The binder covered a surface of β-strands and neighbouring loops on LolA, an outer membrane lipoprotein chaperone from Sulfurimonas. Aromatic and aliphatic side chains lay there alongside charged ones. The binder was a nanobody, numbered here sequentially along its chain. All structures and changes in binding were computed, not measured.

Target sequence: MKQKLLLLCLATASFANLSSINSFEADFKQNIVDDKKKSIIYYGHVKATKPQFALWTYIKPIDKQVYILQNQAIIVEPELEQAIIKKIGNNFDFFRLIKHAKKLKENEYLARYNNTTFLIRTKSNSIQSISYKDEFENSVIIDFTNQKVNKSIDKKEFTPKIPDDYDVIRD

Starting nanobody: DVQLVESGGGVVQPGGSLRLSCVASGYTSFISVMGWYRQAPGKEREKVAHILSNGLTNYADSAKGRFTISRDESKNTVYLQMNSLRPEDTAAYYCRAAVWPYFLGYWGQGTLVTVSS

This is the structural model for those sequences.
């Protein structure tokens, strides 16, 4: 007499799968609040794609583009007619942060970078916010809206456009 | 890297005044917050004051009403005007800057303030 093997399939709670994000695009609101509730808010747009390309475009209150590339950061500041090229080695980037994020609970991840602990909140397989304490113990919260995940991004968008009449500072 | 150079420390009598300066160089447009910390002998570093990139200021209770933080038009130099100095204000004073998006903090080398009776 052969007994039927009862196969019990356990639905494992899927690791929240930030590693499945290969590109990310969103509008952002960055709020920096000190311990006396004084604050500054920046608005902009971010694009990021693997392996290591990010562009943070600040729109208000300042006009600035921050390119975070594999070997360098490039900051373009139209108001100063200036660009800064910083050679960087083992630098923060968006995908390095999420690669090492560890699930804390549903829709919440913890990541560490340069002695800073980051809280990443998700909704519907997308990053909703990143928050941390800065070196002055201010609360920094970056809220994302209009997120596009894994939509193709032309890598030419990560090539800085620096007008010829800008001062270029190599650091 | 951002580099921070402090000046303006010295020896002063109680009730006196000093003005500290901190000049930032390098890619300073990444700086979101600048400010001052101090460390008295045998104590932990403590915040004295900071200024946000929009000009809003914050003071520790020990500094409020006596110290004023400000910034020049270029936003690369931060000042700490210290009035009505007391012996307990004796410390090494350090400039600090927080830099985004690198999530990095930078310190100056410090300038010594001695308030002696």
């Amino acid at each position: 007499m052969k007994q039927k093997l009862l196969l019990l399939c356990l639905a494992t709670a899927s690791f929240a799968n930030l590693s499945s994000i290969n590109s990310f695009e969103a509008d952002f609101k960055q709020n920096i609040v000190d311990d006396k509730k004084k604050s500054i808010i920046y608005y902009g747009h971010v694009k990021a794609t693997k392996p290591q390309f990010a562009l943070w475009t600040y729109i208000k209150p300042i006009d600035k583009q921050v390119y975070i590339l594999q070997n360098q950061a490039i900051i373009v500041e139209p108001e100063l007619e200036q660009a800064i090229i910083k050679k960087i080695g083992n630098n923060f980037d968006f995908f390095r942060l999420i690669k090492h994020a560890k699930k804390l609970k549903e829709n919440e991840y913890l990541a560490r970078y340069n002695n800073t602990t980051f809280l990443i909140r998700t909704k519907s397989n997308s990053i909703q916010s990143i928050s941390y304490k800065d070196e002055f113990e201010n609360s920094v919260i970056i809220d994302f809206t209009n997120q596009k995940v894994n939509k193709s991004i032309d890598k030419k968008e990560f090539t800085p456009k620096i007008p010829d009449d800008y001062d270029v500072i190599r650091d | 890297d951002v580099q921070l150079v402090e000046s303006g420390g010295g020896v002063v009598q109680p009730g006196g005044s000093l003005r500290l300066s901190c000049v930032a160089s390098g890619y300073t447009s990444f700086i979101s917050v600048m400010g001052w910390y101090r460390q008295a002998p045998g104590k932990e570093r403590e915040k004295v004051a900071h200024i946000l990139s929009n000009g809003l200021t914050n003071y520790a209770d020990s500094a409020k009403g006596r110290f004023t933080i400000s910034r020049d038009e270029s936003k690369n130099t931060v000042y700490l005007q210290m009035n009505s100095l007391r012996p307990e204000d004796t410390a090494a004073y350090y400039c600090r800057a927080a830099v985004w998006p690198y999530f990095l903090g930078y310190w100056g080398q410090g300038t010594l303030v001695t308030v002696s009776s």

Each variant was built on the reference, the best design so far, and compared with it.

## Variant 1: F30V

Phe30, in the binder's CDR1, packed against the target's Val66 and Ile75. Predicted binding of the F30V variant was far weaker than that of the reference. No reliable pose emerged, but valine may have been too short to reach this hydrophobic pair.

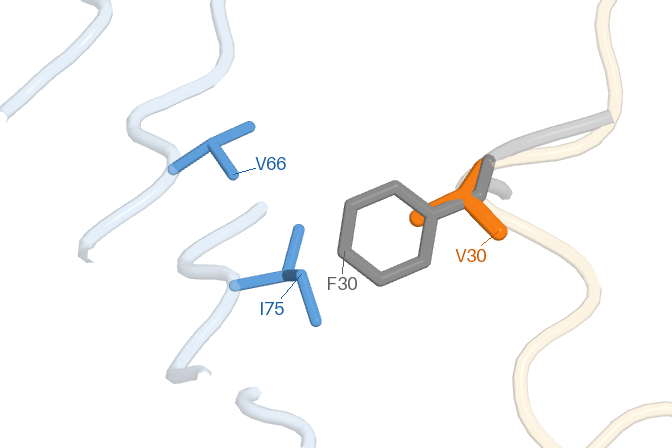
F30V overlaid on the reference pose near target Val66 and Ile75, with the old side chain gray, the new one orange and target residues blue. Only one of the repeated predictions is pictured each time, with dashes for its possible hydrogen bonds; the text goes by what most predictions agree on, which may be fewer bonds.

## Variant 2: G105L

Gly105 in CDR3 only grazed the target's Glu135. With G105L, the binder likely ranked far below the reference. Its placement was uncertain; leucine may have crowded the site or restricted a backbone that relied on glycine's flexibility.

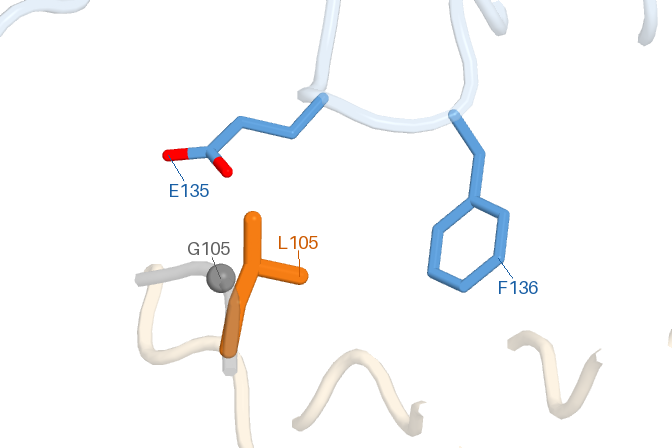
G105L beside target Glu135 and Phe136.

## Variant 3: V33W

Val33 in CDR1 rested against the target's Phe136. The binder with V33W was predicted to underperform the reference badly and could not be docked with confidence. The binder's Tyr37, His50, Arg96 and Ala98 already surrounded Phe136, probably leaving no room for an indole.

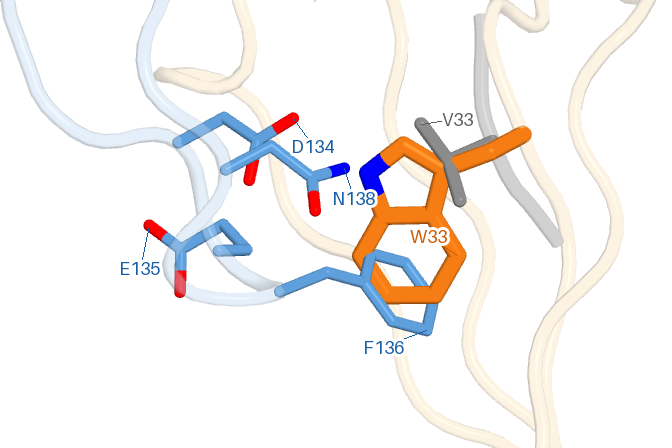
V33W overlaid on the reference pose near target Asp134, Glu135, Phe136 and Asn138.

## Variant 4: Y27R

Tyr27 in CDR1 lay against the target's Ile84 and Lys86. Y27R greatly weakened modelled binding and left no dependable pose. Arginine presumably sacrificed the ring's packing while bringing a positive charge near the lysine.

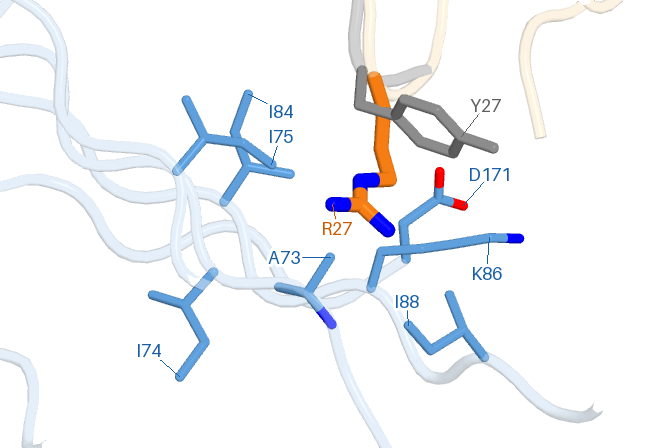
Y27R overlaid on the reference pose, with target residues including Ile75, Ile84 and Lys86.

## Variant 5: Y102L

Tyr102 in CDR3 packed on the target's Ala73 and Ile88. On this prediction, Y102L would make binding much weaker. The complex was poorly defined, but since leucine is also hydrophobic, the ring's reach or flat shape may have mattered.

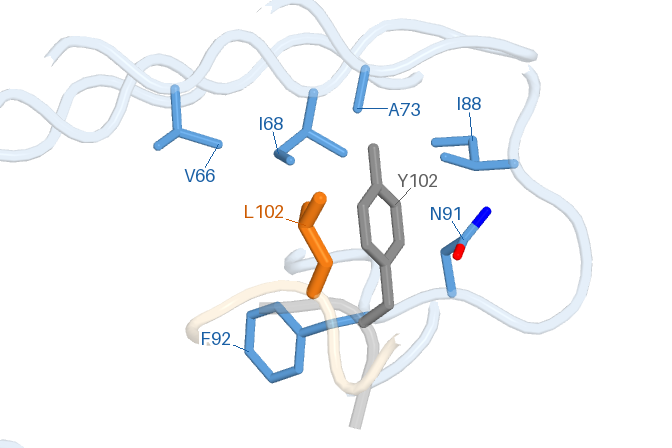
Y102L among target residues including Ile68, Ala73, Ile88 and Phe92.

## Variant 6: L56W

Leu56 in CDR2 leaned on the target's Lys38. L56W in the binder sharply reduced predicted binding, and no convincing pose was found. Tryptophan can pack well against lysine, but here its bulk may have disturbed CDR2's hydrogen bonds to this strand.

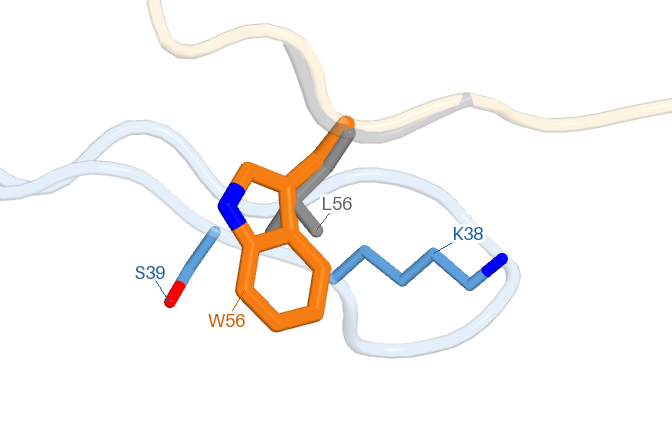
L56W overlaid on the reference pose beside target Lys38 and Ser39.

## Variant 7: W100F

Trp100 in CDR3 packed against the target's Gln30, Trp56 and Tyr58 and hydrogen-bonded to its Tyr132. The W100F variant's computed binding was much weaker than the reference's. Although the pose was unreliable, the smaller ring probably filled the site less well, and it could not form that hydrogen bond.

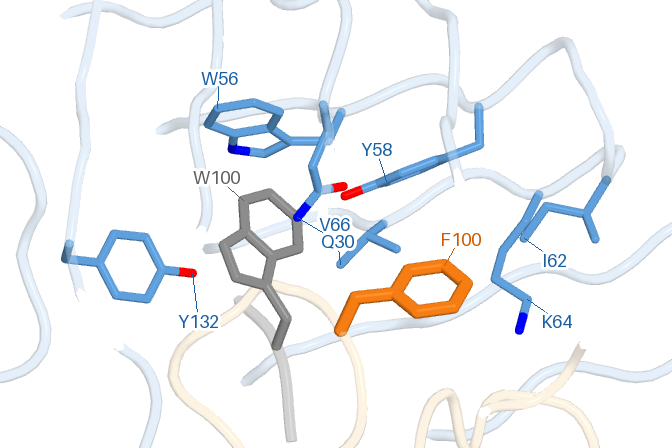
W100F among target residues including Gln30, Trp56, Tyr58 and Tyr132.

## Variant 8: G105N

G105N placed a polar side chain where the CDR3 glycine had brushed the target's Glu135. The binder likely ranked below the reference, though less drastically than with leucine. Again the pose was uncertain. Two chemically different replacements had both lost ground, suggesting a need for glycine's small size or flexibility.

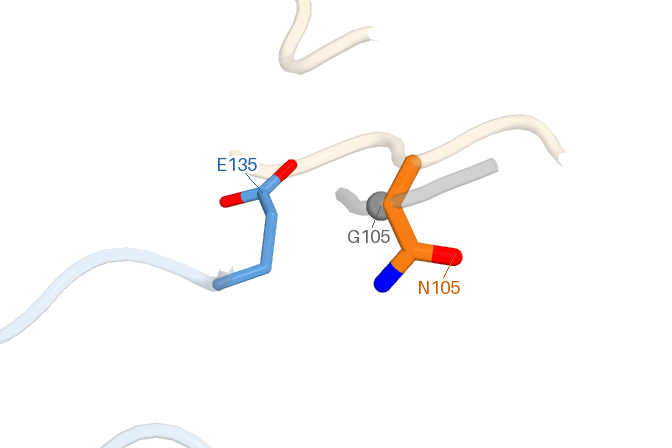
G105N beside target Glu135.

## Variant 9: N58G

Asn58 in CDR2 hydrogen-bonded to the target's Asp34 and Asp35 and packed against its Asp34 and Lys36. The binder with N58G was expected to fall far short of the reference. No trustworthy complex resulted, plausibly because removing the amide cost a polar anchor on this acidic pair.

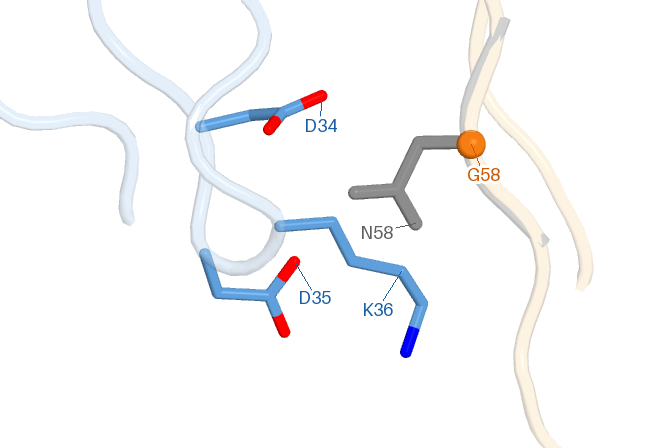
N58G overlaid on the reference pose near target Asp34, Asp35 and Lys36.

## Variant 10: S53F

Ser53 in CDR2 formed a hydrogen bond with the target's Tyr42. S53F severely weakened predicted binding, leaving the binder's position unresolved. Phenylalanine lacked the hydroxyl and may also have been too large for the space.

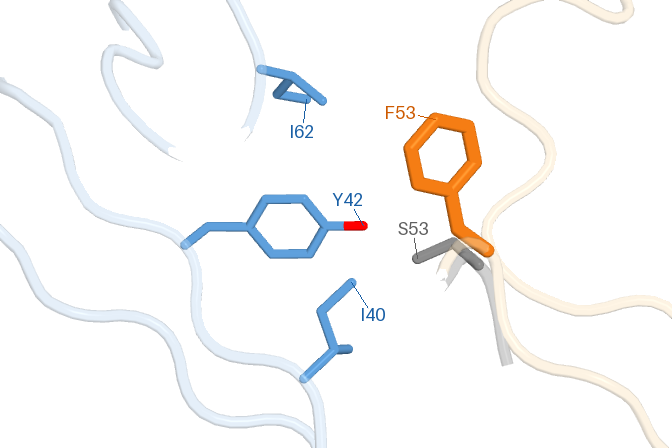
S53F near target Ile40, Tyr42 and Ile62.

## Variant 11: L104R

Leu104 in CDR3 packed against the target's Asn114. According to the prediction, L104R would make binding stronger, and this variant became the reference. The arginine made only glancing contact with the target's Glu135, while the binder's Tyr102 lost its packing on target Ile88. These contacts did not explain the gain, although a positive charge near the glutamate may have helped.

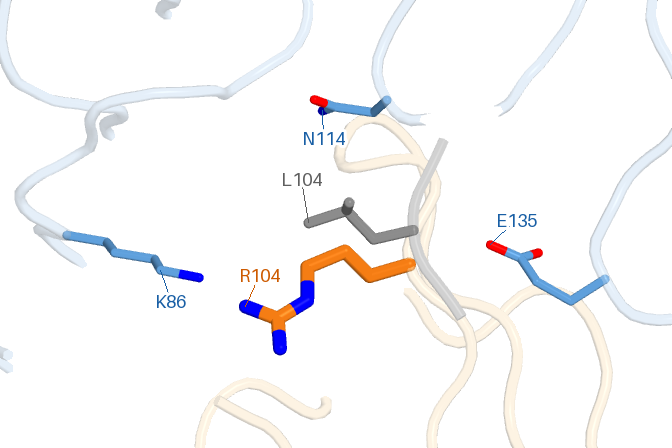
L104R with target Lys86, Asn114 and Glu135.

## Variant 12: S32N

Ser32 in CDR1 lay just within reach of the target's Ile32. Added to the new reference, S32N weakened computed binding and was not kept. The asparagine packed on Ile32, and the binder's Arg96 gained a salt bridge to target Glu135, so the contacts did not account for the loss. Placing an amide against a hydrophobic side chain may have cost it favorable interactions with water.

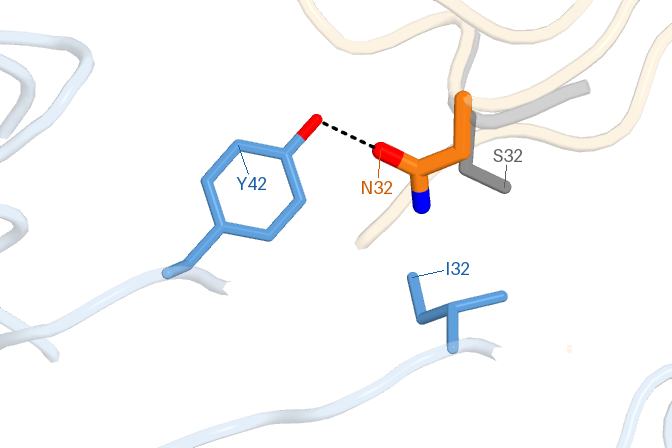
S32N near target Ile32 and Tyr42.

## Variant 13: V33A

V33A shortened the CDR1 valine that packed on the target's Phe136. This variant's predicted binding was stronger than that of the reference, which it replaced, carrying L104R forward.

Alanine still touched Phe136. The binder's Ala98 gained packing on target Asp134, and its Trp100 on target Phe92. Meanwhile, its Asn58 lost packing on target Lys36, and its Arg96 lost a hydrogen bond to the target's Glu135 backbone. Taken with V33W, this suggested a tight site, where a smaller residue let CDR3 settle more closely.

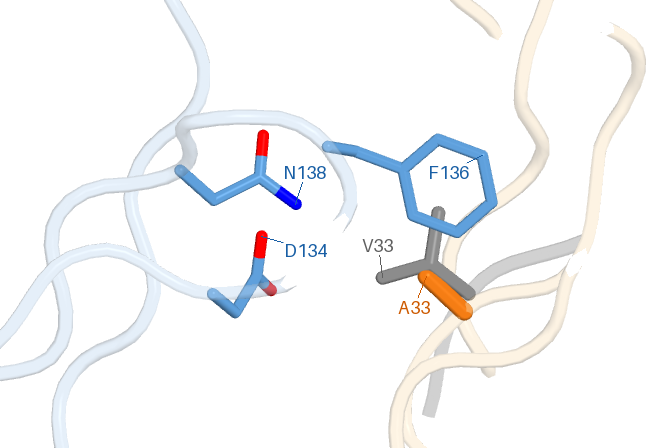
V33A with target Asp134, Phe136 and Asn138.

## Variant 14: F30V

F30V was now made alongside L104R and V33A. In this reference, the binder's Phe30 packed on the target's Tyr42, Ile62 and Lys64. With the substitution, the binder likely ranked above the reference, and it became the new one.

Valine packed on the target's Tyr42, Tyr58 and Ile62. The binder's Ser32 gained packing on target Tyr42 and its Asn58 regained target Lys36, while its Ala98 lost contact with target Glu135. The same substitution had been strongly unfavorable in the starting design, where position 30 faced different neighbours. The shifted setting probably suited a compact side chain, though neither earlier substitution could be singled out as responsible.

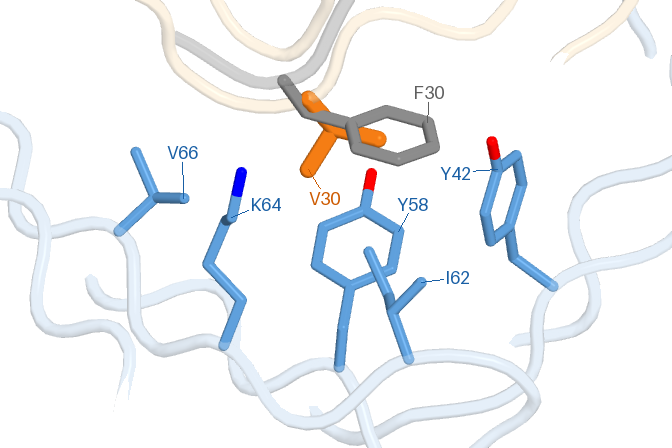
F30V with target Tyr42, Tyr58, Ile62, Lys64 and Val66.

## Variant 15: W100G

The binder's Trp100 now packed among the target's Trp56, Phe92, Phe118, Tyr132 and Ile142. The binder with W100G was predicted to bind far less well than the reference and was set aside. It had no credible pose, presumably because glycine left this largely aromatic pocket empty. As with W100F, a smaller residue did not replace the indole.

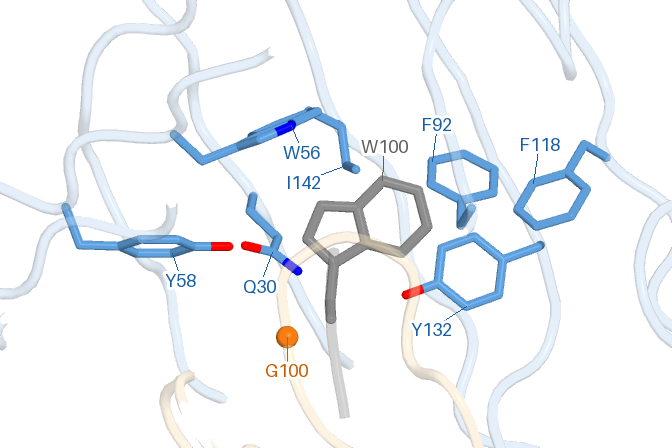
W100G overlaid on the reference pose, with target residues including Trp56, Phe92, Phe118, Tyr132 and Ile142.

## The resulting design

The best design was variant 14, combining F30V, V33A and L104R. Its interface was modelled with confidence, and its predicted binding was far stronger than that of the starting nanobody.

Final sequence: DVQLVESGGGVVQPGGSLRLSCVASGYTSVISAMGWYRQAPGKEREKVAHILSNGLTNYADSAKGRFTISRDESKNTVYLQMNSLRPEDTAAYYCRAAVWPYFRGYWGQGTLVTVSS

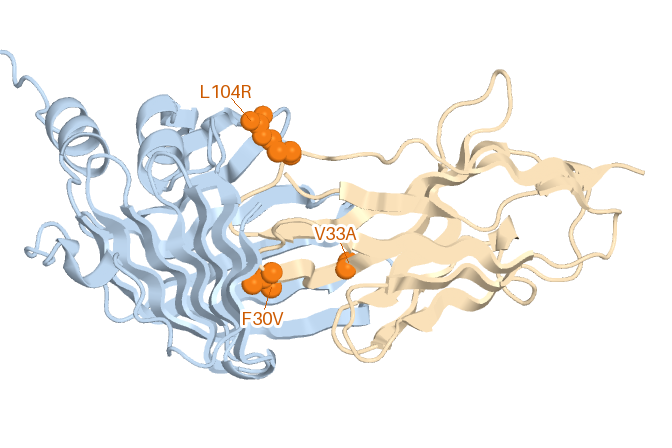
The final complex, with the target pale blue, the binder pale orange and the substituted side chains shown as orange spheres.

The predictions favored a binder with Trp100 filling the target's aromatic pocket and tyrosines at positions 27 and 102 covering hydrophobic surface. In CDR2, they favored Ser53 and Asn58 as hydrogen-bond partners for the target's Tyr42, Asp34 and Asp35, with leucine preferred to tryptophan at position 56. Arginine was preferred to leucine at binder position 104, near the target's Glu135.

Elsewhere in the binder, small residues fared best: alanine at 33 against the target's Phe136, serine at 32 and glycine at 105. Valine at 30 was favored only with Ala33 and Arg104 already present. The changes to avoid, on these predictions, were shrinking Trp100, replacing the tyrosine rings, removing CDR2's polar anchors and adding bulk at positions 32, 33, 53, 56 or 105.